Engineer: The target is a SnoaL-like domain-containing protein from Actinomycetes: MTDTPDDAPDSNPHENPPDTPPKPPALTPRTVLTRFHQAMRDKSADDLADLYAVDAVHEFPFSTPNFPPRFEGREAVRAGYRAAWGASPVRVADIADVTVHETADPAVIVAEQVVVGELPSREGTFTVPGLLVLRVEGGLITRCRDYMDGLGVARALGTPPS

The starting design is a 65-residue minibinder: PSLLEDALLAGKHSESPKDYKITKKEILDKYKKFKKENGIPDSEDDSDEETQKKFLNKLAPDQLI

Folding the sequences together gives this model.
Amino acid sequence: MTDTPDDAPDSNPHENPPDTPPKPPALTPRTVLTRFHQAMRDKSADDLADLYAVDAVHEFPFSTPNFPPRFEGREAVRAGYRAAWGASPVRVADIADVTVHETADPAVIVAEQVVVGELPSREGTFTVPGLLVLRVEGGLITRCRDYMDGLGVARALGTPPS
Amino acid sequence: PSLLEDALLAGKHSESPKDYKITKKEILDKYKKFKKENGIPDSEDDSDEETQKKFLNKLAPDQLI
Repeated sequence: MTDTPDDAPDSNPHENPPDTPPKPPALTPRTVLTRFHQAMRDKSADDLADLYAVDAVHEFPFSTPNFPPRFEGREAVRAGYRAAWGASPVRVADIADVTVHETADPAVIVAEQVVVGELPSREGTFTVPGLLVLRVEGGLITRCRDYMDGLGVARALGTPPS
Repeated sequence: PSLLEDALLAGKHSESPKDYKITKKEILDKYKKFKKENGIPDSEDDSDEETQKKFLNKLAPDQLI
């Protein structure tokens, strides 16, 4: 045993504290979700895409033939939401009834939510329920499954689903 | 980039066998047809944002919230 017999309690030469400030903690999945919802309210594709890892995947399990079944990578997310939110007449008035389920994997949450929308062409609001499965690693989304209610959107817009 | 260019970029890396059947050429052909049907000239100003918004809403109206 080579330990020194009288270790001073205030320091040990090989255990000096680091000179650099501690790194900020990575965002939790719940905090990322809150920012995700804020990007939806703002229709900010940049704020949304910045939540994603460079090689993250955003999937649409209920996709249709005229819409990509997924966006592969942060830049595809940015471009996809620029196009979608730039073209959409929907104004998001609120994200309501948010219920967050934590899973056995601490990186993964499931969020149930209701989008409350408005259209410039009519009075009142409509609702579109949805569910997100988010995987957040190192404070960034690495995978999102977006179970959109496309039929609900089509009904709200008065258009056939594509 | 225009909204149309953004939409094309978003689909570029999506290898889409049975579930995503539309190509870049088909989207652009549909856009030309849409402009013709709505009396919009096939001008060099393909950056007309209002025309592109209407087209994209018609192309995939149920996916864009």

How does it sit on the target?

Analyst: It has no placement that can be trusted. Every structure and outcome here is a computed prediction, and none comes from an assay.

Engineer: What does G11H do, in the binder's first helix?

Analyst: Predicted affinity rises, and this variant becomes the working design. The binder now takes a defined position, with H11 against target F67 and P68. The ring plausibly supplies a packing surface that glycine lacks.

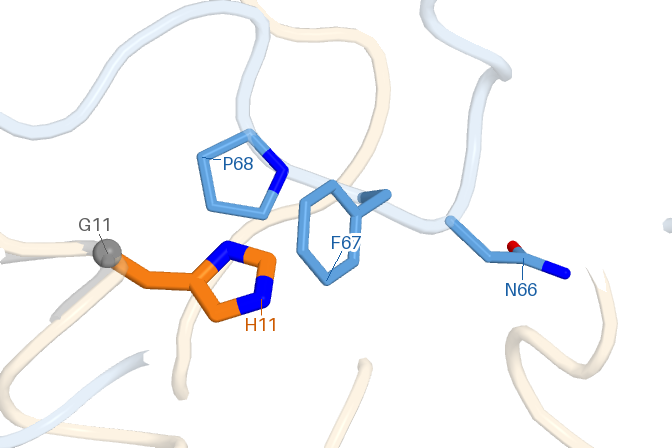
G11H near target N66, F67 and P68, with the old side chain gray, the new one orange and target residues blue. Dashes in these pictures mark polar contacts in a single prediction; the text follows the consensus of the predictions, so the two can differ.

Engineer: And E15D, in the loop after that helix?

Analyst: The modelled interaction gets much weaker. Binder E15 forms a salt bridge with target R70, close to the like-charged E72, while the aspartate variant has no reliable placement. The shorter side chain may hold its charge in a less suitable spot.

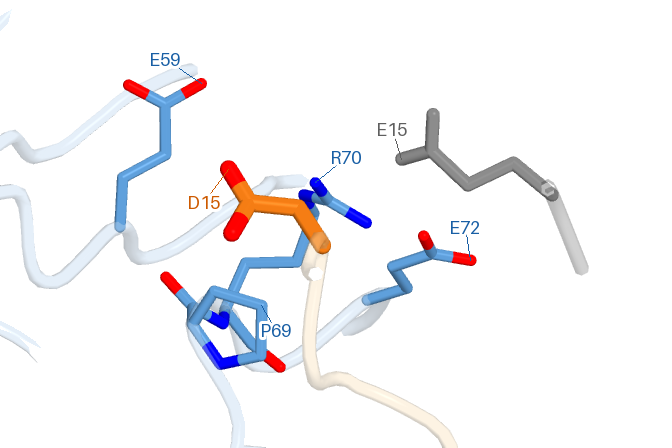
E15D, laid onto the earlier design's pose, with target E59, P69, R70 and E72.

Engineer: What about D19A, in the second helix?

Analyst: The predicted effect is negative, and the pose becomes uncertain. Binder D19 has no lasting contact with the target, so the contacts don't explain this.

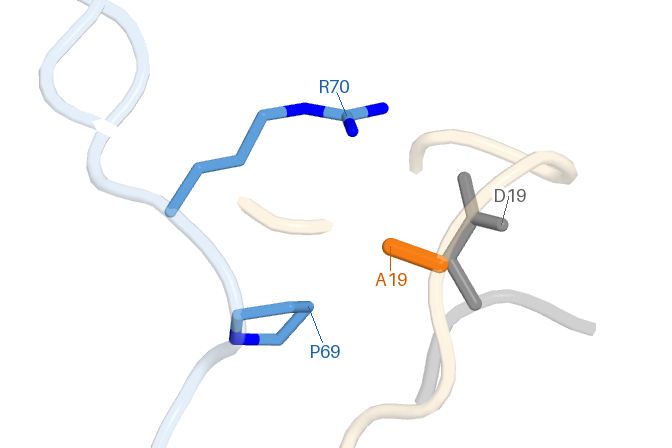
D19A with target P69 and R70.

Engineer: Suppose D6V and A10V in the first helix come with D19Y.

Analyst: Predicted affinity falls sharply. In the working design, D6 lies against target A79, R82 and A83, and A10 against target F71. The variant no longer docks convincingly, and no single swap can be blamed.

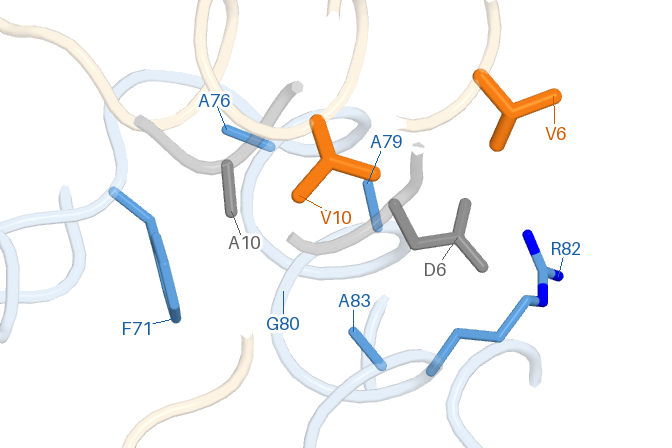
A10V and D6V with target F71, A76, A79, G80, R82 and A83.

Engineer: How does A10G fare alone?

Analyst: The predicted effect is strongly negative, leaving no dependable pose. Glycine removes the methyl group that meets target F71 and may also loosen the helix.

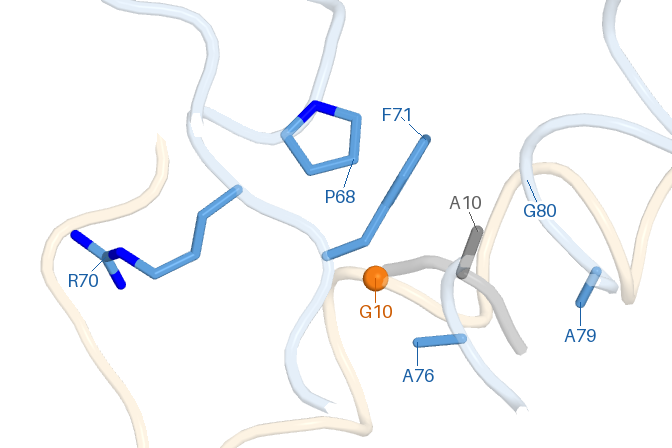
A10G, superimposed on the earlier design's pose, near target F71, A76 and A79.

Engineer: And D6Y?

Analyst: Predicted affinity is about level, so D6 stays. Tyrosine covers the same target residues, A79, R82 and A83, and adds a hydrogen bond to R82. However, binder L9 and L64 lose their packing with target A79 and L157 respectively, which may cancel the gain.

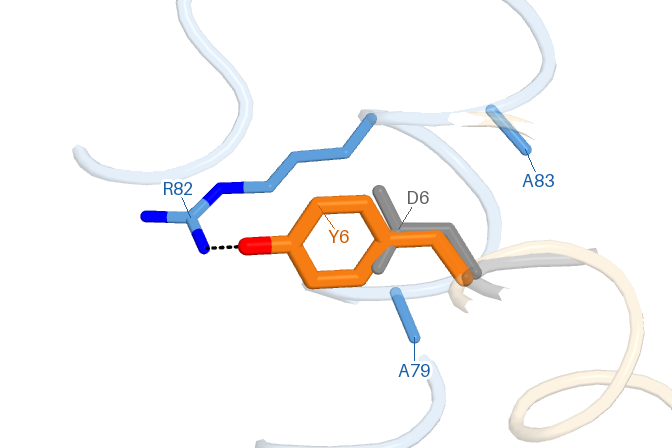
D6Y with target A79, R82 and A83.

Engineer: What happens with Q63R, in the binder's C-terminal loop?

Analyst: The modelled interaction gets stronger, and R63 is kept. Like glutamine, it contacts target F67 and M148, but it also reaches target F60 and hydrogen-bonds to the target's T64 and F62 backbone. A longer side chain tipped with donors seems to suit this mix of aromatic and polar groups.

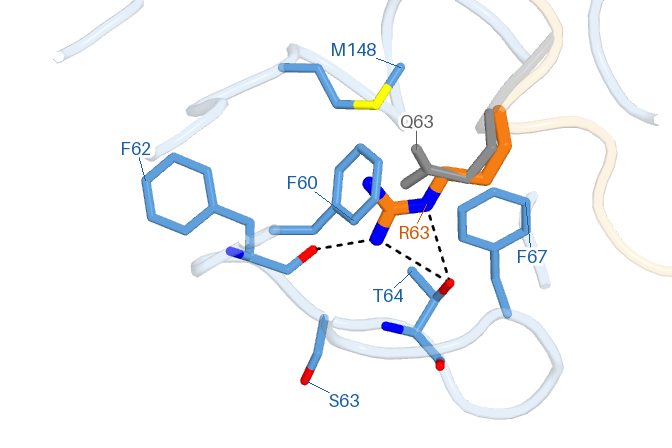
Q63R with target F60, F62, T64, F67 and M148.

Engineer: What if R63W comes with Y20I and I22S in the second helix?

Analyst: Predicted affinity falls. Binder Y20 rests on target F67, P68 and P69, and I22 on target N66, whereas neither replacement holds a contact. Tryptophan packs against target F67, F71, A84 and M148 without arginine's hydrogen bonds. Binder D62 also loses a bond to target S162. Any of these losses could contribute.

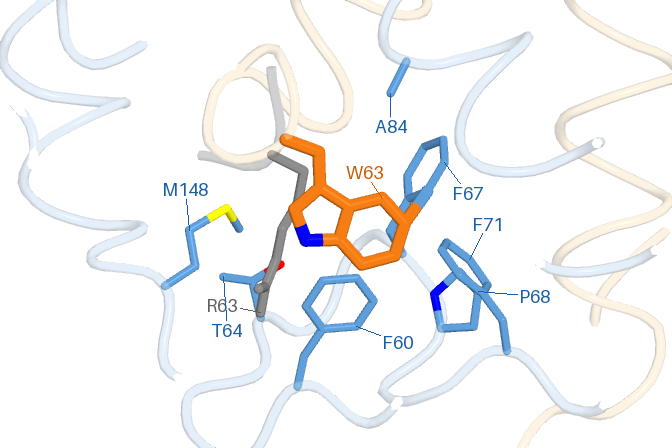
R63W with target F60, T64, F67, F71, A84 and M148.

Engineer: What about reversing a charge with E15R?

Analyst: The predicted effect is neutral, and E15 remains. In this working design the glutamate sits near target E72 without its earlier salt bridge. Arginine only grazes E72, and binder H13 gains a backbone hydrogen bond to it. Removing the repulsion apparently buys little.

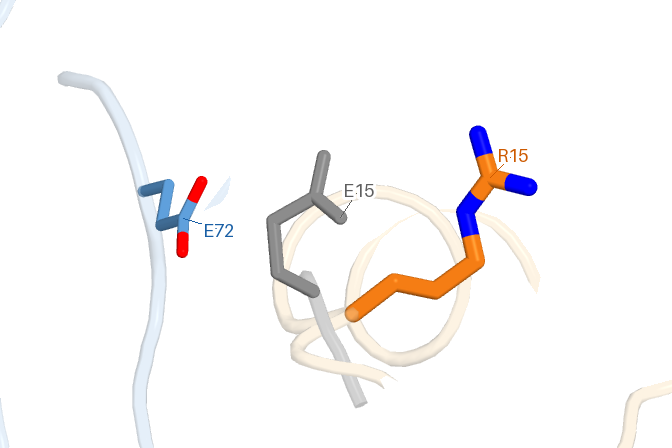
E15R with target E72.

Engineer: Take H13L in the first helix, N57A in the third and A60F in the terminal loop.

Analyst: Predicted affinity rises, and all three carry forward. H13 only brushes target E72, while L13 lies against target E75 and A76. Binder F60 keeps alanine's contact with target F67 and extends to A83 and A84. Position 57 makes only glancing contact either way. The added hydrophobic packing probably outweighs a lost bond from binder R63 to target T64, though the swaps' shares can't be separated.

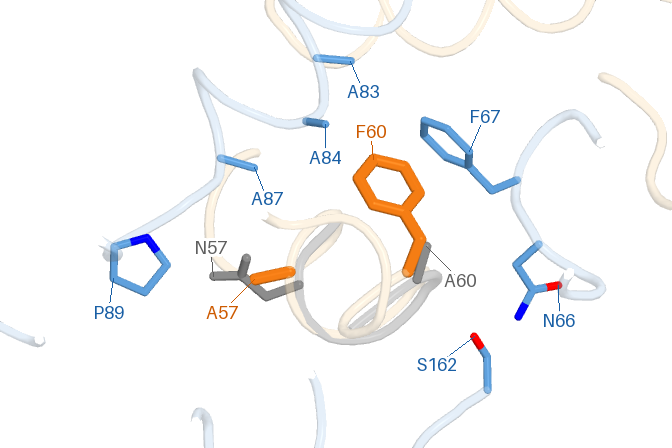
A60F and N57A near target F67, A83, A84, A87 and P89.

Engineer: How do F60I and D62N do together in that loop?

Analyst: The modelled interaction gets far weaker, with no settled placement. The swaps remove the binder's ring beside target F67 and the charge of D62, which sits against target T64 and G150 and hydrogen-bonds to S162. Either could be responsible.

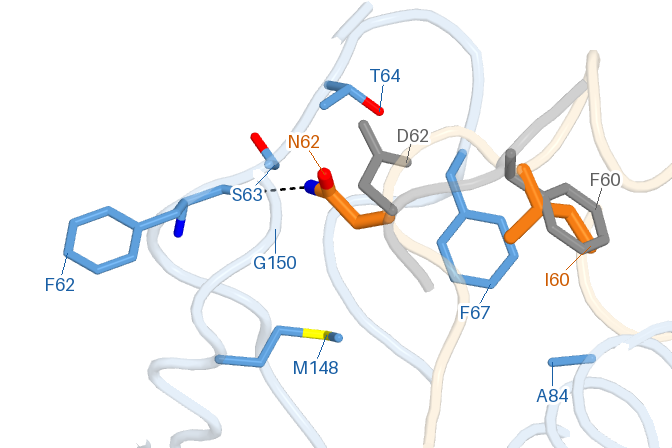
D62N and F60I near target T64, F67, A84 and G150.

Engineer: And D62L by itself?

Analyst: Predicted affinity falls steeply. Leucine still meets target T64 and G150 and adds A154, but the hydrogen bonds to target S162 disappear. That suggests polar bonding matters more here than extra packing.

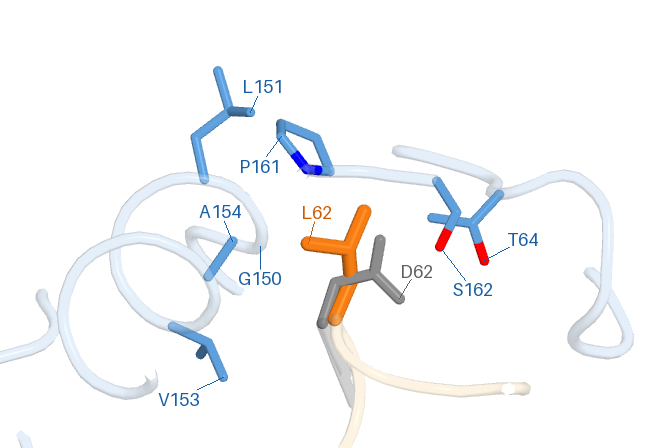
D62L near target T64, G150, A154 and S162.

Engineer: What does A57F do in the third helix?

Analyst: Its predicted effect is negative. Alanine just skims target A87, whereas phenylalanine reaches target P89, L157 and T159. Binder R63 regains its bond to target T64 but leaves target F60. The bulky ring may shift the terminal loop, though the contacts give no clear cause.

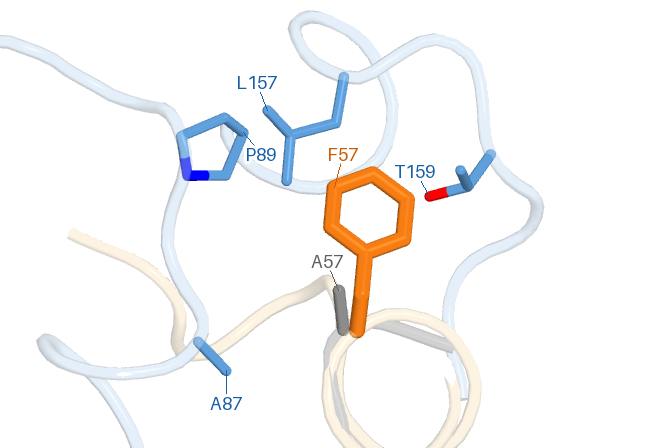
A57F with target A87, P89, L157 and T159.

Engineer: And I65L, at the binder's C-terminus?

Analyst: The modelled interaction hardly changes, so I65 stays. Leucine keeps target V115, V128 and V153, while giving up V90, M148 and a backbone hydrogen bond to W85. This valine-rich patch seems to accept either aliphatic shape.

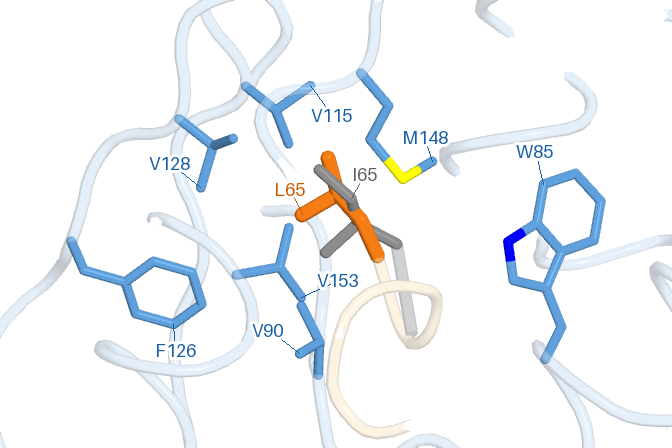
I65L with target W85, V90, V115, V128, M148 and V153.

Engineer: What about S14T in the first helix with T23K in the second?

Analyst: Predicted affinity rises greatly, and both join the working design. S14 touches target P68 and hydrogen-bonds to the R70 backbone. T14 lies against target R70 and bonds to the backbones of both R70 and E72. T23 has no stable partner, but the longer K23 bonds to the backbone of target P65. Binder K30 and L59 also gain bonds to target N66 and S162 respectively. This wider network likely explains the gain, which belongs to the pair.

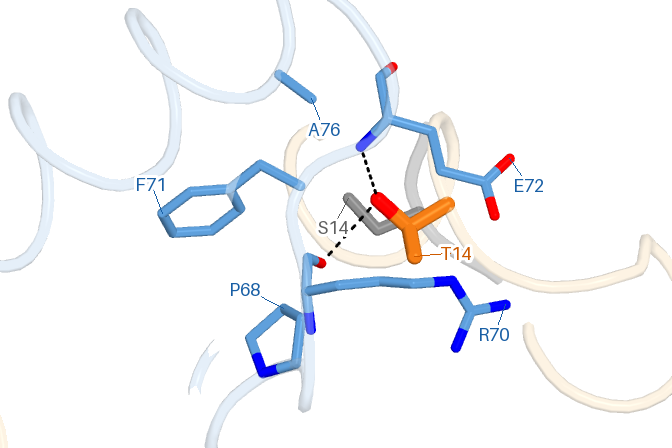
S14T with target P68, R70, F71, E72 and A76.

Engineer: How does D6N compare?

Analyst: Predicted affinity holds about steady, and D6 is retained. Asparagine keeps target A79 and R82 but drops A83. The negative charge appears dispensable, even beside an arginine.

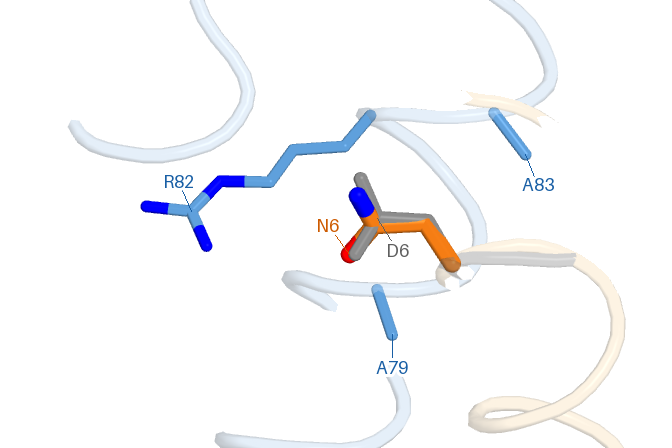
D6N with target A79, R82 and A83.

Engineer: And L9V, in the first helix?

Analyst: The predicted effect is negligible, so L9 stays. Both side chains rest on target A79, which the smaller one seems to cover adequately.

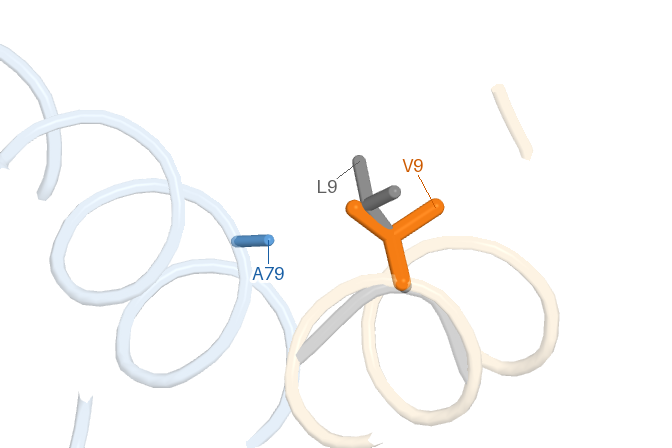
L9V with target A79.

Engineer: Which design comes out best overall?

Analyst: The one carrying G11H, H13L, S14T, T23K, N57A, A60F and Q63R: PSLLEDALLAHKLTESPKDYKIKKKEILDKYKKFKKENGIPDSEDDSDEETQKKFLAKLFPDRLI

Its modelled interaction is far stronger than the starting design's, and its interface is predicted with confidence.

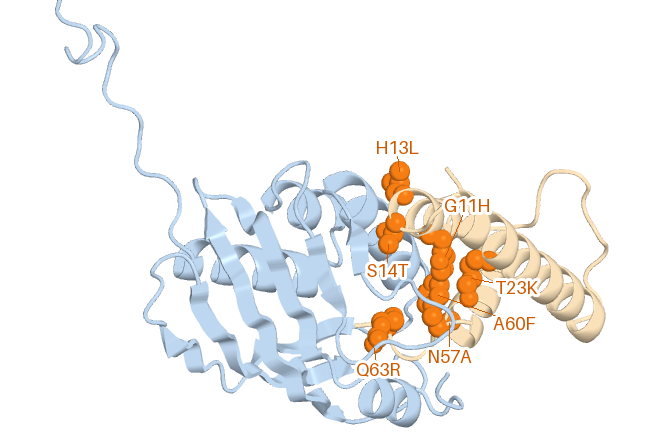
The whole final complex, with the target pale blue, the binder pale orange and side chains that differ from the start as orange spheres.

Engineer: So what does this target want from a binder?

Analyst: The predictions favor packing around target F67, supplied by binder H11, F60 and R63. H11 and R63 each help as single swaps, while F60 and L13 are supported only as part of a group. They also favor alanine at binder position 10 against target F71, and isoleucine or leucine at 65 against the target's valines.

Around that packing, they favor hydrogen bonds, often to the target's backbone: binder D62 to S162, R63 to F62, and, as a pair, T14 to R70 and E72 with K23 to P65. Binder position 6 tolerates tyrosine or asparagine, and 9 tolerates valine.

The swaps to avoid, by these predictions, are A10G, E15D, D19A, A57F and D62L. The last two show that added hydrophobic contact can still come with lower predicted affinity.